Researcher: The target is the transcriptional regulator MraZ from a Tissierellia bacterium: MFGQNTHAVDPKGRVNIPMKFRDKLGETFYLVKSTDQCLDVFPAPAWEELQRKIQQASQFNKAIKDYQRIVISSAVESSTDRQGRVLIPQNLRDFAQIEKEIMIAGLGERLEIWALDKWNERYAVEDVDMDAIAEELAKLGV

The starting design is a 65-residue minibinder: SAEERAELEAAIRRLERIIILLERLLEKLRSSGKDDAKYKRKIRRAERLLAIARRALERARRALQ

Predicted complex (target, then binder):
């Protein structure tokens, strides 16, 4: 799942999921607080695998266990309605500072949902340098 | 090892940032309405870099699993 789309949240807190993402997202997916100031959207298989890995790690680390309580307890099982909309609960909108305008970005195996102004602050493109990007990719062995 | 995993996770975050920036650049270039040869070359280069970054991200995520 790749691509970026601006959307508006309706008065009830619903947002339209882009058609290109719906098949990959599946019928059931999870809205989760991110370590960034955004929301993650995981397909059910990806979320379930992540949960297993976190639970295994938390057995041996109290700090991971406390993190697990906050993040996993905030996860909301969701689906799209017939119009392809999903409800973003108020507590998740408050966390991500979502009011009206959002960005939905695909990152391969998940989506991210950002308040549009936070997205524009984080990913300013005025000075994108493709030469620097090419060099960075080469350093990563690609 | 824990060091190798940490390096993979850092690489994933850098690749995610690169992908986002290239996608934003492409949207800006394509929405400009300009179609001269210089703009078309910029679009093609950004598309090639994006394809490279996406494949690298997939490989890094598989290696982390």
């Amino acid at each position: 799942m790749f691509g970026q789309n601006t959307h508006a949240v309706d008065p009830k807190g619903r947002v339209n999921i882009p058609m290109k993402f719906r098949d990959k997202l599946g019928e059931t997916f999870y809205l989760v607080k991110s370590t960034d100031q955004c929301l993650d959207v995981f397909p059910a298989p990806a979320w379930e695998e992540l949960q297993r890995k976190i639970q295994q790690a938390s057995q041996f680390n109290k700090a991971i266990k406390d993190y697990q309580r906050i993040v996993i307890s905030s996860a909301v099982e969701s689906s799209t309605d017939r119009q392809g909309r999903v409800l973003i609960p108020q507590n998740l909108r408050d966390f991500a500072q979502i009011e009206k305008e959002i960005m939905i970005a695909g990152l391969g195996e998940r989506l991210e949902i950002w308040a549009l102004d936070k997205w524009n602050e984080r990913y300013a493109v005025e000075d994108v340098d493709m030469d620097a990007i090419a060099e960075e990719l080469a350093k990563l062995g690609v | 090892s824990a060091e190798e995993r940490a390096e993979l996770e850092a690489a994933i975050r850098r690749l995610e940032r690169i992908i986002i920036l290239l996608e934003r650049l492409l949207e800006k270039l394509r929405s400009s309405g300009k179609d001269d040869a210089k703009y078309k070359r910029k679009i093609r280069r950004a598309e090639r870099l994006l394809a490279i970054a996406r494949r690298a991200l997939e490989r890094a995520r598989r290696a982390l699993q």

Where does it sit?

Modeller: Its first helix lies along target Trp119, Tyr123 and Glu136. Both helices meet the target's hydrophobic stretch from Val128 to Val142, and target Phe2. The structures are computed, so every effect on binding is a prediction, not a measurement.

Researcher: How would you classify the binder candidate Arg14Tyr + Leu49Asn + Leu57Asn?

Modeller: Strongly affinity-reducing, by prediction. Originally, Arg14 forms a salt bridge with target Glu136, Leu49 rests against target Met130, Ala134 and Leu137, and Leu57 meets target Phe2. Polar asparagines probably suit those greasy surfaces poorly, but no reliable pose emerges.

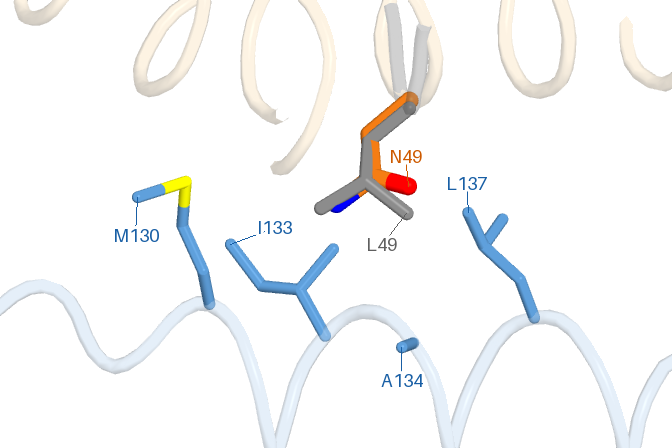
Leu49Asn overlaid on the earlier pose, with the old side chain gray, the new orange, and target Met130, Ala134 and Leu137 blue. Only one of the repeated predictions is pictured each time, with dashes for its possible hydrogen bonds; some don't hold up in repeat predictions, and the text doesn't count them.

Researcher: Is binding gained or reduced with Lys42Leu + Leu57Gln + Arg61Phe?

Modeller: Predicted binding is greatly reduced. The original residues touch target Met130, Phe2 and the Leu107 backbone, respectively. The candidate cannot be placed confidently, leaving the cause open.

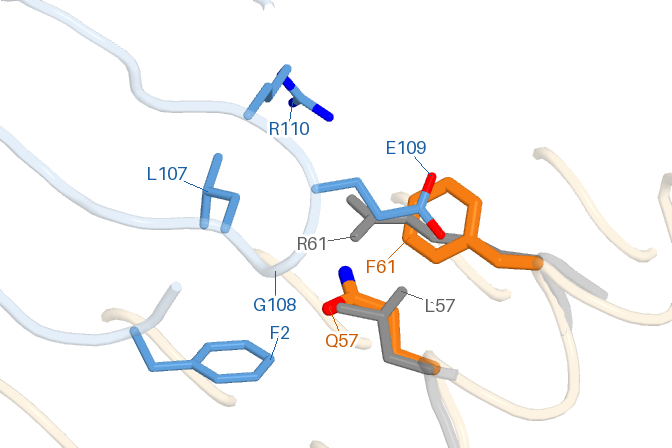
Arg61Phe + Leu57Gln overlaid on the earlier pose, near target Phe2, Leu107 and Arg110.

Researcher: If we make Glu23Arg + Lys42Arg, do we lose affinity?

Modeller: Yes, modelled affinity falls. Arg23 loses glutamate's hydrogen bonds to target Gln4 and the Gly3 backbone. Arg42 still meets target Met130, so position 23 seems the likelier cause.

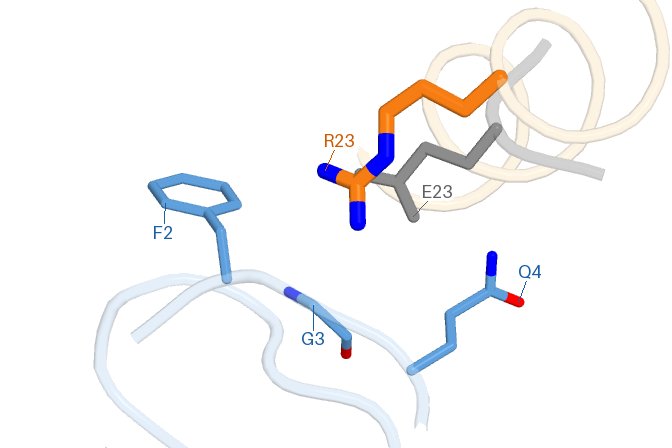
Glu23Arg beside target Phe2, Gly3 and Gln4.

Researcher: Should Leu15Gln + Glu23Lys + Leu25Phe be avoided?

Modeller: Yes, expected binding drops sharply, with no dependable pose. It replaces the hydrogen-bonding Glu23 and two leucines that cover target Leu140, Val128 and Met130. Any of these could matter.

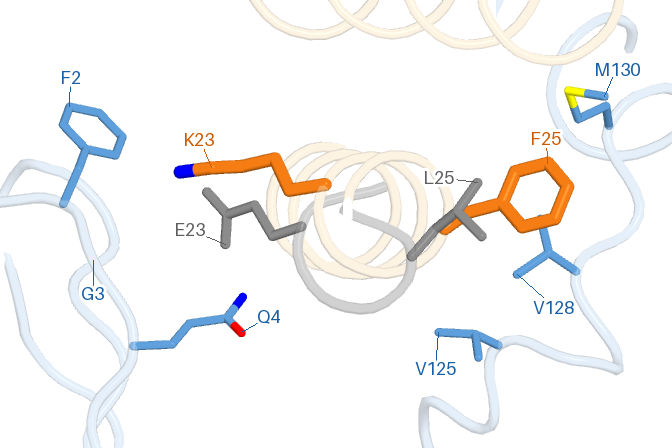
Leu25Phe + Glu23Lys with target Gln4, Val128 and Met130.

Researcher: Does Glu58Gln + Arg61Leu hurt or help?

Modeller: It helps predicted binding and becomes the running best. Gln58 settles against target Phe2, which glutamate only grazed. Leu61 trades a hydrogen bond to the target's Leu107 backbone for contact with target Glu109. Removing a positive charge beside target Arg110 plausibly eases repulsion.

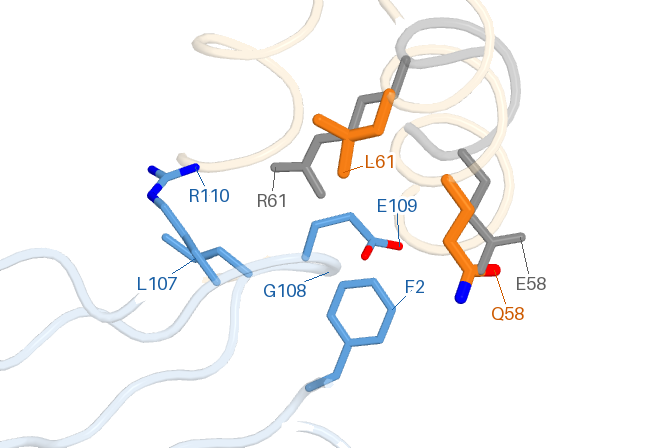
Arg61Leu + Glu58Gln near target Phe2, Glu109 and Arg110.

Researcher: On that background, how does Arg14Ser + Arg54Tyr classify?

Modeller: As strongly affinity-reducing in the model. Ser14 offers target Glu136 a hydrogen bond in place of a salt bridge, and Tyr54 loses arginine's contact with target Phe2. Binder Ile19 also leaves that ring.

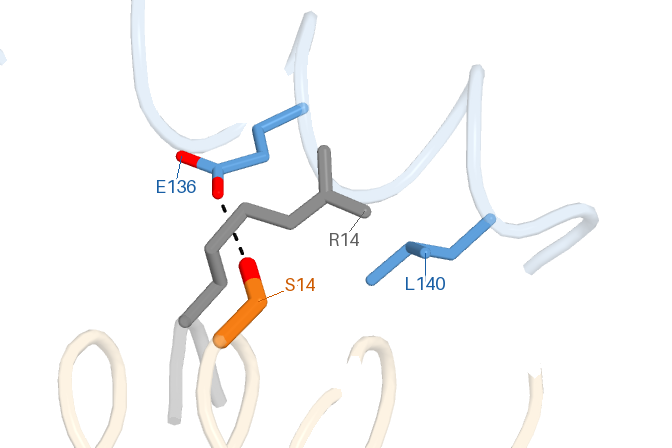
Arg14Ser beside target Glu136 and Leu140.

Researcher: Does binding rise or fall with Arg54Thr + Ala56Lys?

Modeller: It is predicted to fall. Lys56 keeps alanine's contact with target Val142 and adds hydrogen bonds to the nearby target backbone. However, Thr54 loses target Phe2, and binder Arg14 loses its salt bridge, which may outweigh those gains.

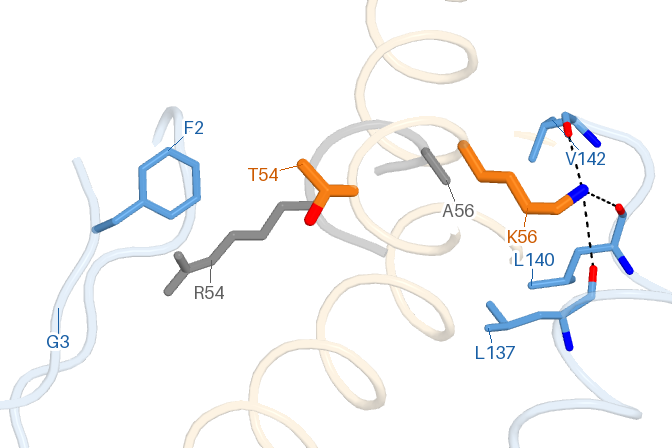
Ala56Lys + Arg54Thr with target Phe2, Leu137, Leu140 and Val142.

Researcher: Would Arg14Ala + Leu15Val cost affinity?

Modeller: Yes, computed affinity declines. The shorter side chains appear to lack reach: the salt bridge to target Glu136 disappears, and packing against target Leu140 dwindles.

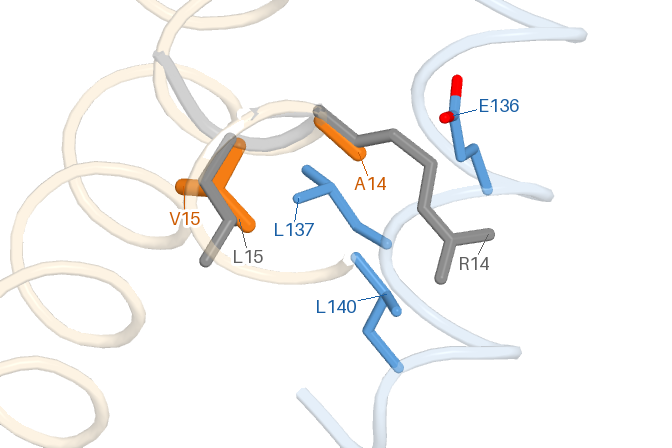
Arg14Ala + Leu15Val facing target Glu136 and Leu140.

Researcher: Should we steer clear of Arg45Leu + Leu61Ser?

Modeller: Yes, predicted binding drops. Leu45 retains contact with target Met130 but cannot replace arginine's salt bridge to target Asp131. Ser61 scarcely reaches target Glu109, where leucine rested.

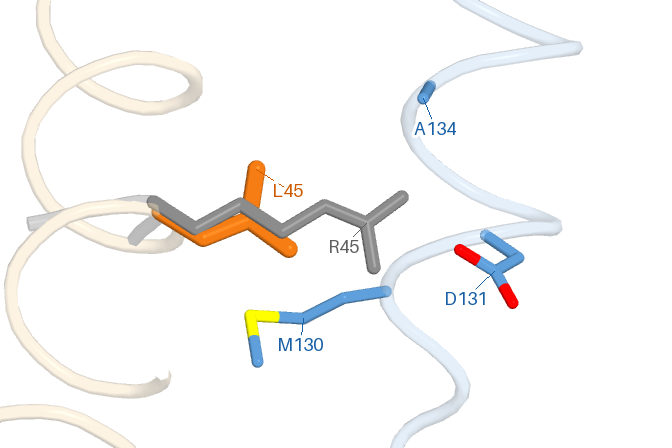
Arg45Leu beside target Met130 and Asp131.

Researcher: Say whether Leu57Glu + Gln58Ala hurts or helps.

Modeller: It hurts modelled binding badly. Both positions give up their packing against target Phe2, and binder Ile20 and Glu23 lose hydrogen bonds nearby. Charged glutamate is probably a poor substitute for leucine against that ring.

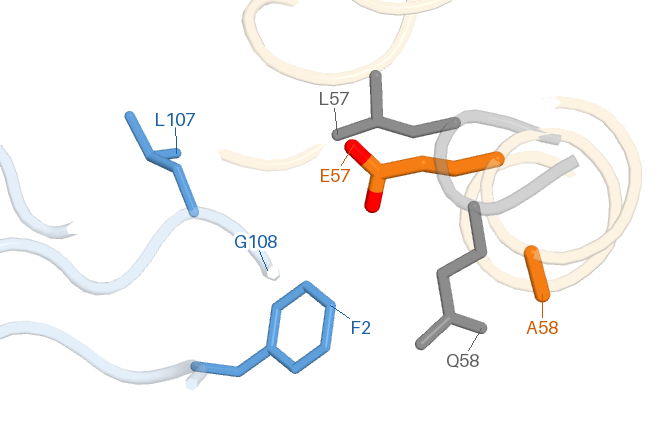
Leu57Glu + Gln58Ala near target Phe2 and Leu107.

Researcher: Is Glu16Asp + Gln58Trp enhancing, reducing or neutral?

Modeller: Strongly reducing for predicted affinity. Glu16 normally touches target Leu107 and pairs with target Arg110, while Gln58 meets target Phe2. Aspartate may be too short or tryptophan too bulky, but no trustworthy pose is available to tell.

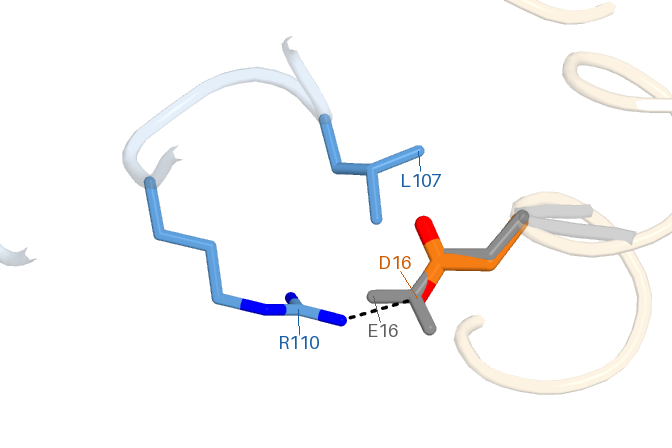
Glu16Asp with target Leu107 and Arg110.

Researcher: Is binding gained or reduced with Ala6Leu + Ala10Phe + Glu16Gln?

Modeller: Gained, in the prediction, making this the running best. Neither alanine had a lasting contact. Now Leu6 nestles against target Lys53, Ile54 and Ile64, and Phe10 against target Tyr67. Gln16 swaps the salt bridge for hydrogen bonds to target Arg110 and the Leu107 backbone. The pose shifts, pairing binder Glu9 with target Lys53 while some contacts with target Phe2 and Gln4 lapse. The added hydrophobic surface plausibly helps, though no mutation is isolated.

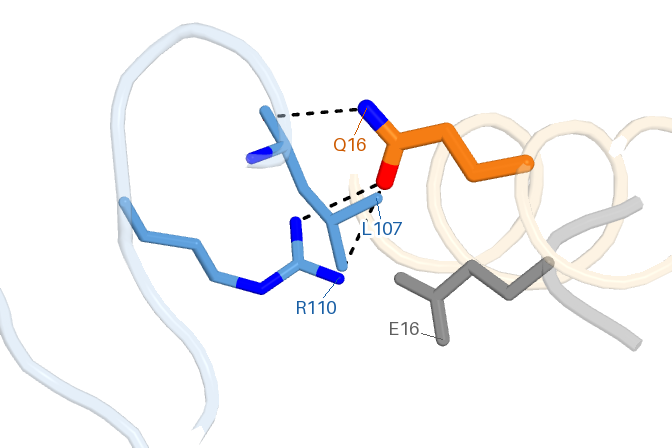
Glu16Gln with target Leu107 and Arg110.

Researcher: If we add Arg17Ile + Ile20Pro, do we lose affinity?

Modeller: Yes, expected affinity plunges, and the pose becomes uncertain. In the running best, Arg17 forms salt bridges with target Asp36 and Glu112, and Ile20 lies against target Trp119 and Tyr123. Isoleucine cannot pair with acids, and proline likely disrupts the helix.

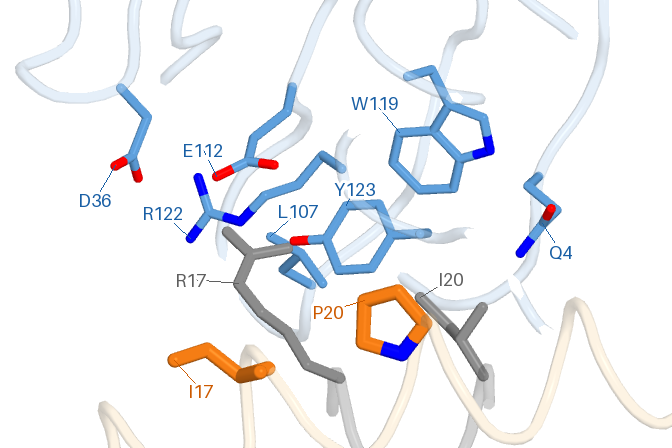
Arg17Ile + Ile20Pro among target Asp36, Glu112, Trp119 and Tyr123.

Researcher: Should Arg17Asn + Ala46Trp be avoided?

Modeller: Yes, computed binding drops steeply. Asn17 keeps a hydrogen bond to target Tyr123 but loses the acidic partners. Trp46 covers target Val128 and Met130, where alanine made little contact, apparently without compensating.

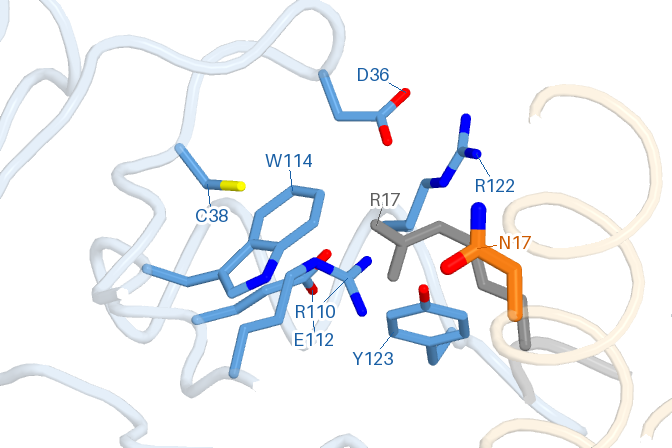
Arg17Asn near target Asp36, Glu112 and Tyr123.

Researcher: Does Arg13Lys + Ile18Val + Arg45Glu help or hurt?

Modeller: It hurts predicted binding greatly. Lys13 keeps the salt bridge to target Asp40 but loses the one to Glu112. Val18 only brushes target Glu136 and Leu137, where isoleucine packed. Glu45 forfeits the pairing with target Asp131 and may repel it.

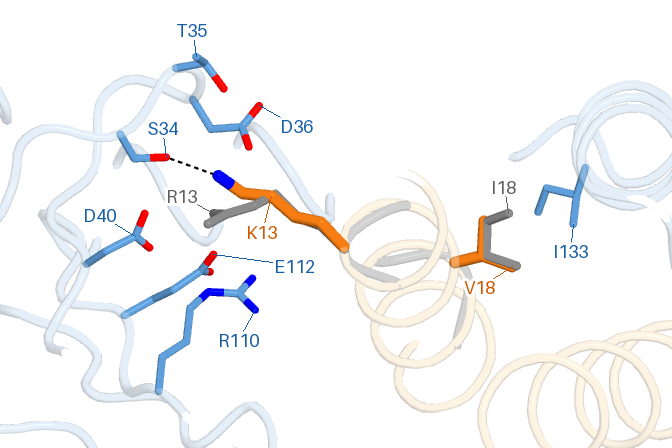
Arg13Lys + Ile18Val with target Asp40, Glu112 and Ile133.

Researcher: How would you classify Glu3Ser + Ala11Leu?

Modeller: Affinity-reducing, by prediction. Position 3 only skims the target either way. Leu11 gains packing against target Leu140, but binder Leu15 loses it, and binder Ile52 and Ala53 leave target Leu137. The added bulk may displace existing contacts.

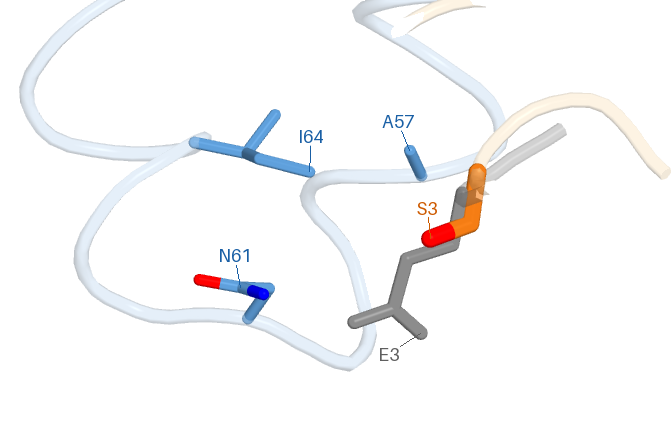
Glu3Ser near target Ala57, Asn61 and Ile64.

Researcher: Does binding rise or fall with Leu25Ile + Leu49Phe + Ile52Leu?

Modeller: Modelled binding falls sharply. Ile25 loses target Met130, while Leu52 loses target Leu137 and hardly reaches Val142. Phe49 keeps leucine's partners. All remain hydrophobic, suggesting that shape matters on this surface.

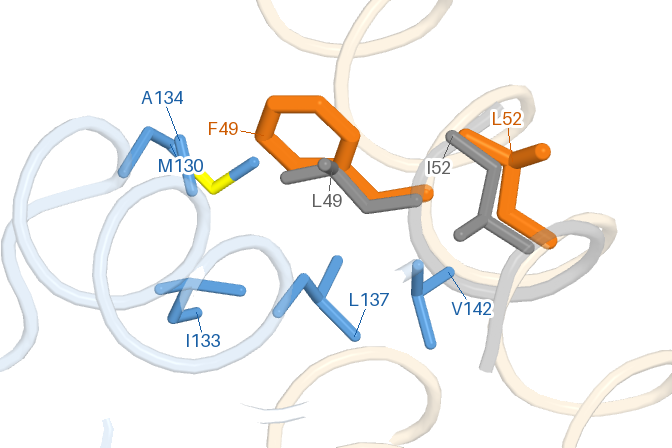
Leu49Phe + Ile52Leu with target Met130, Leu137 and Val142.

Researcher: Do we lose affinity with Arg5Asp + Arg17His?

Modeller: No, we are predicted to gain it, and this becomes the running best. Asp5 still touches target Lys53, now with a complementary charge. His17 gives up arginine's salt bridges but hydrogen-bonds to target Glu112 and stays against Tyr123, while binder Arg13 picks up target Asp36. Mostly neutral histidine may avoid repulsion from target Arg110 and Arg122 while keeping the Glu112 link that asparagine lacked. Either mutation could drive the gain.

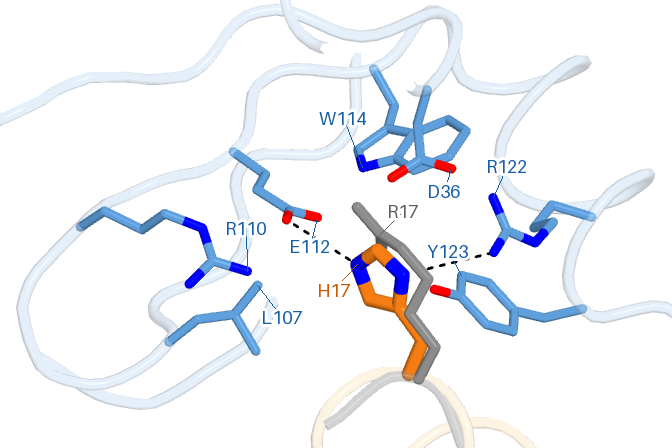
Arg17His among target Arg110, Glu112, Arg122 and Tyr123.

Researcher: Should Arg45Lys + Gln58Ala + Ala60His be avoided?

Modeller: Not necessarily; predicted binding is about the same, so the running best stands. Lys45 preserves the salt bridge to target Asp131. Position 58 has no stable contact in this pose with either residue. His60 exchanges packing against target Val142 for a hydrogen bond to the target's Leu140 backbone.

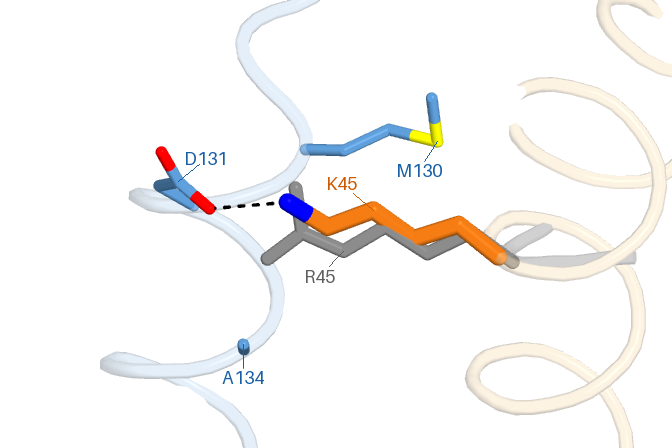
Arg45Lys beside target Met130 and Asp131.

Researcher: Which design is best overall?

Modeller: The one carrying Arg5Asp + Ala6Leu + Ala10Phe + Glu16Gln + Arg17His + Glu58Gln + Arg61Leu: SAEEDLELEFAIRRLQHIIILLERLLEKLRSSGKDDAKYKRKIRRAERLLAIARRALQRALRALQ

Its predicted binding is far better than the starting design's, and its interface is confidently modelled.

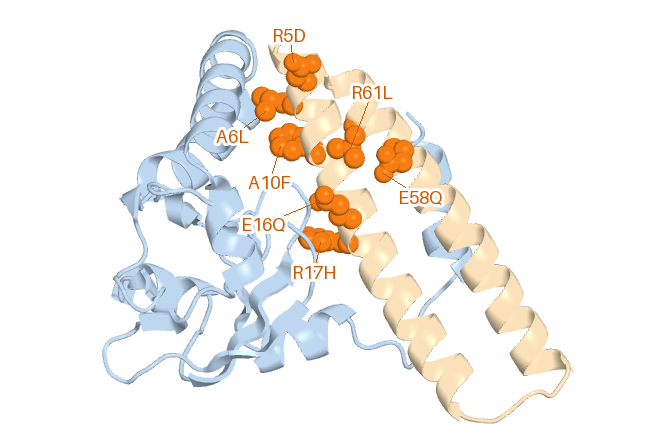
The final complex, with the target pale blue, the binder pale orange and the mutated side chains as orange spheres.

Researcher: What does this target want from a binder?

Modeller: The mutations come in groups, so individual preferences are inferred. The predictions favor a long hydrophobic face on the first helix: Leu6 and Phe10 against target Ile54, Ile64 and Tyr67, and Ile20 against target Trp119 and Tyr123. Binder Leu15, Ile18, Leu25, Leu49 and Ile52 supply closely fitting aliphatic side chains for the target stretch from Val125 to Leu140.

They also favor positive charges facing acids: Arg13 at target Asp36, Asp40 and Glu112, Arg14 at target Glu136, and arginine or lysine at binder position 45 for target Asp131. Near target Arg110 and Arg122, neutral hydrogen-bonding residues such as binder Gln16 and His17 fare well.

They disfavor breaking the salt bridges at binder positions 13, 14 and 45, making the packed hydrophobic residues shorter, polar or differently shaped, and putting proline within the first helix.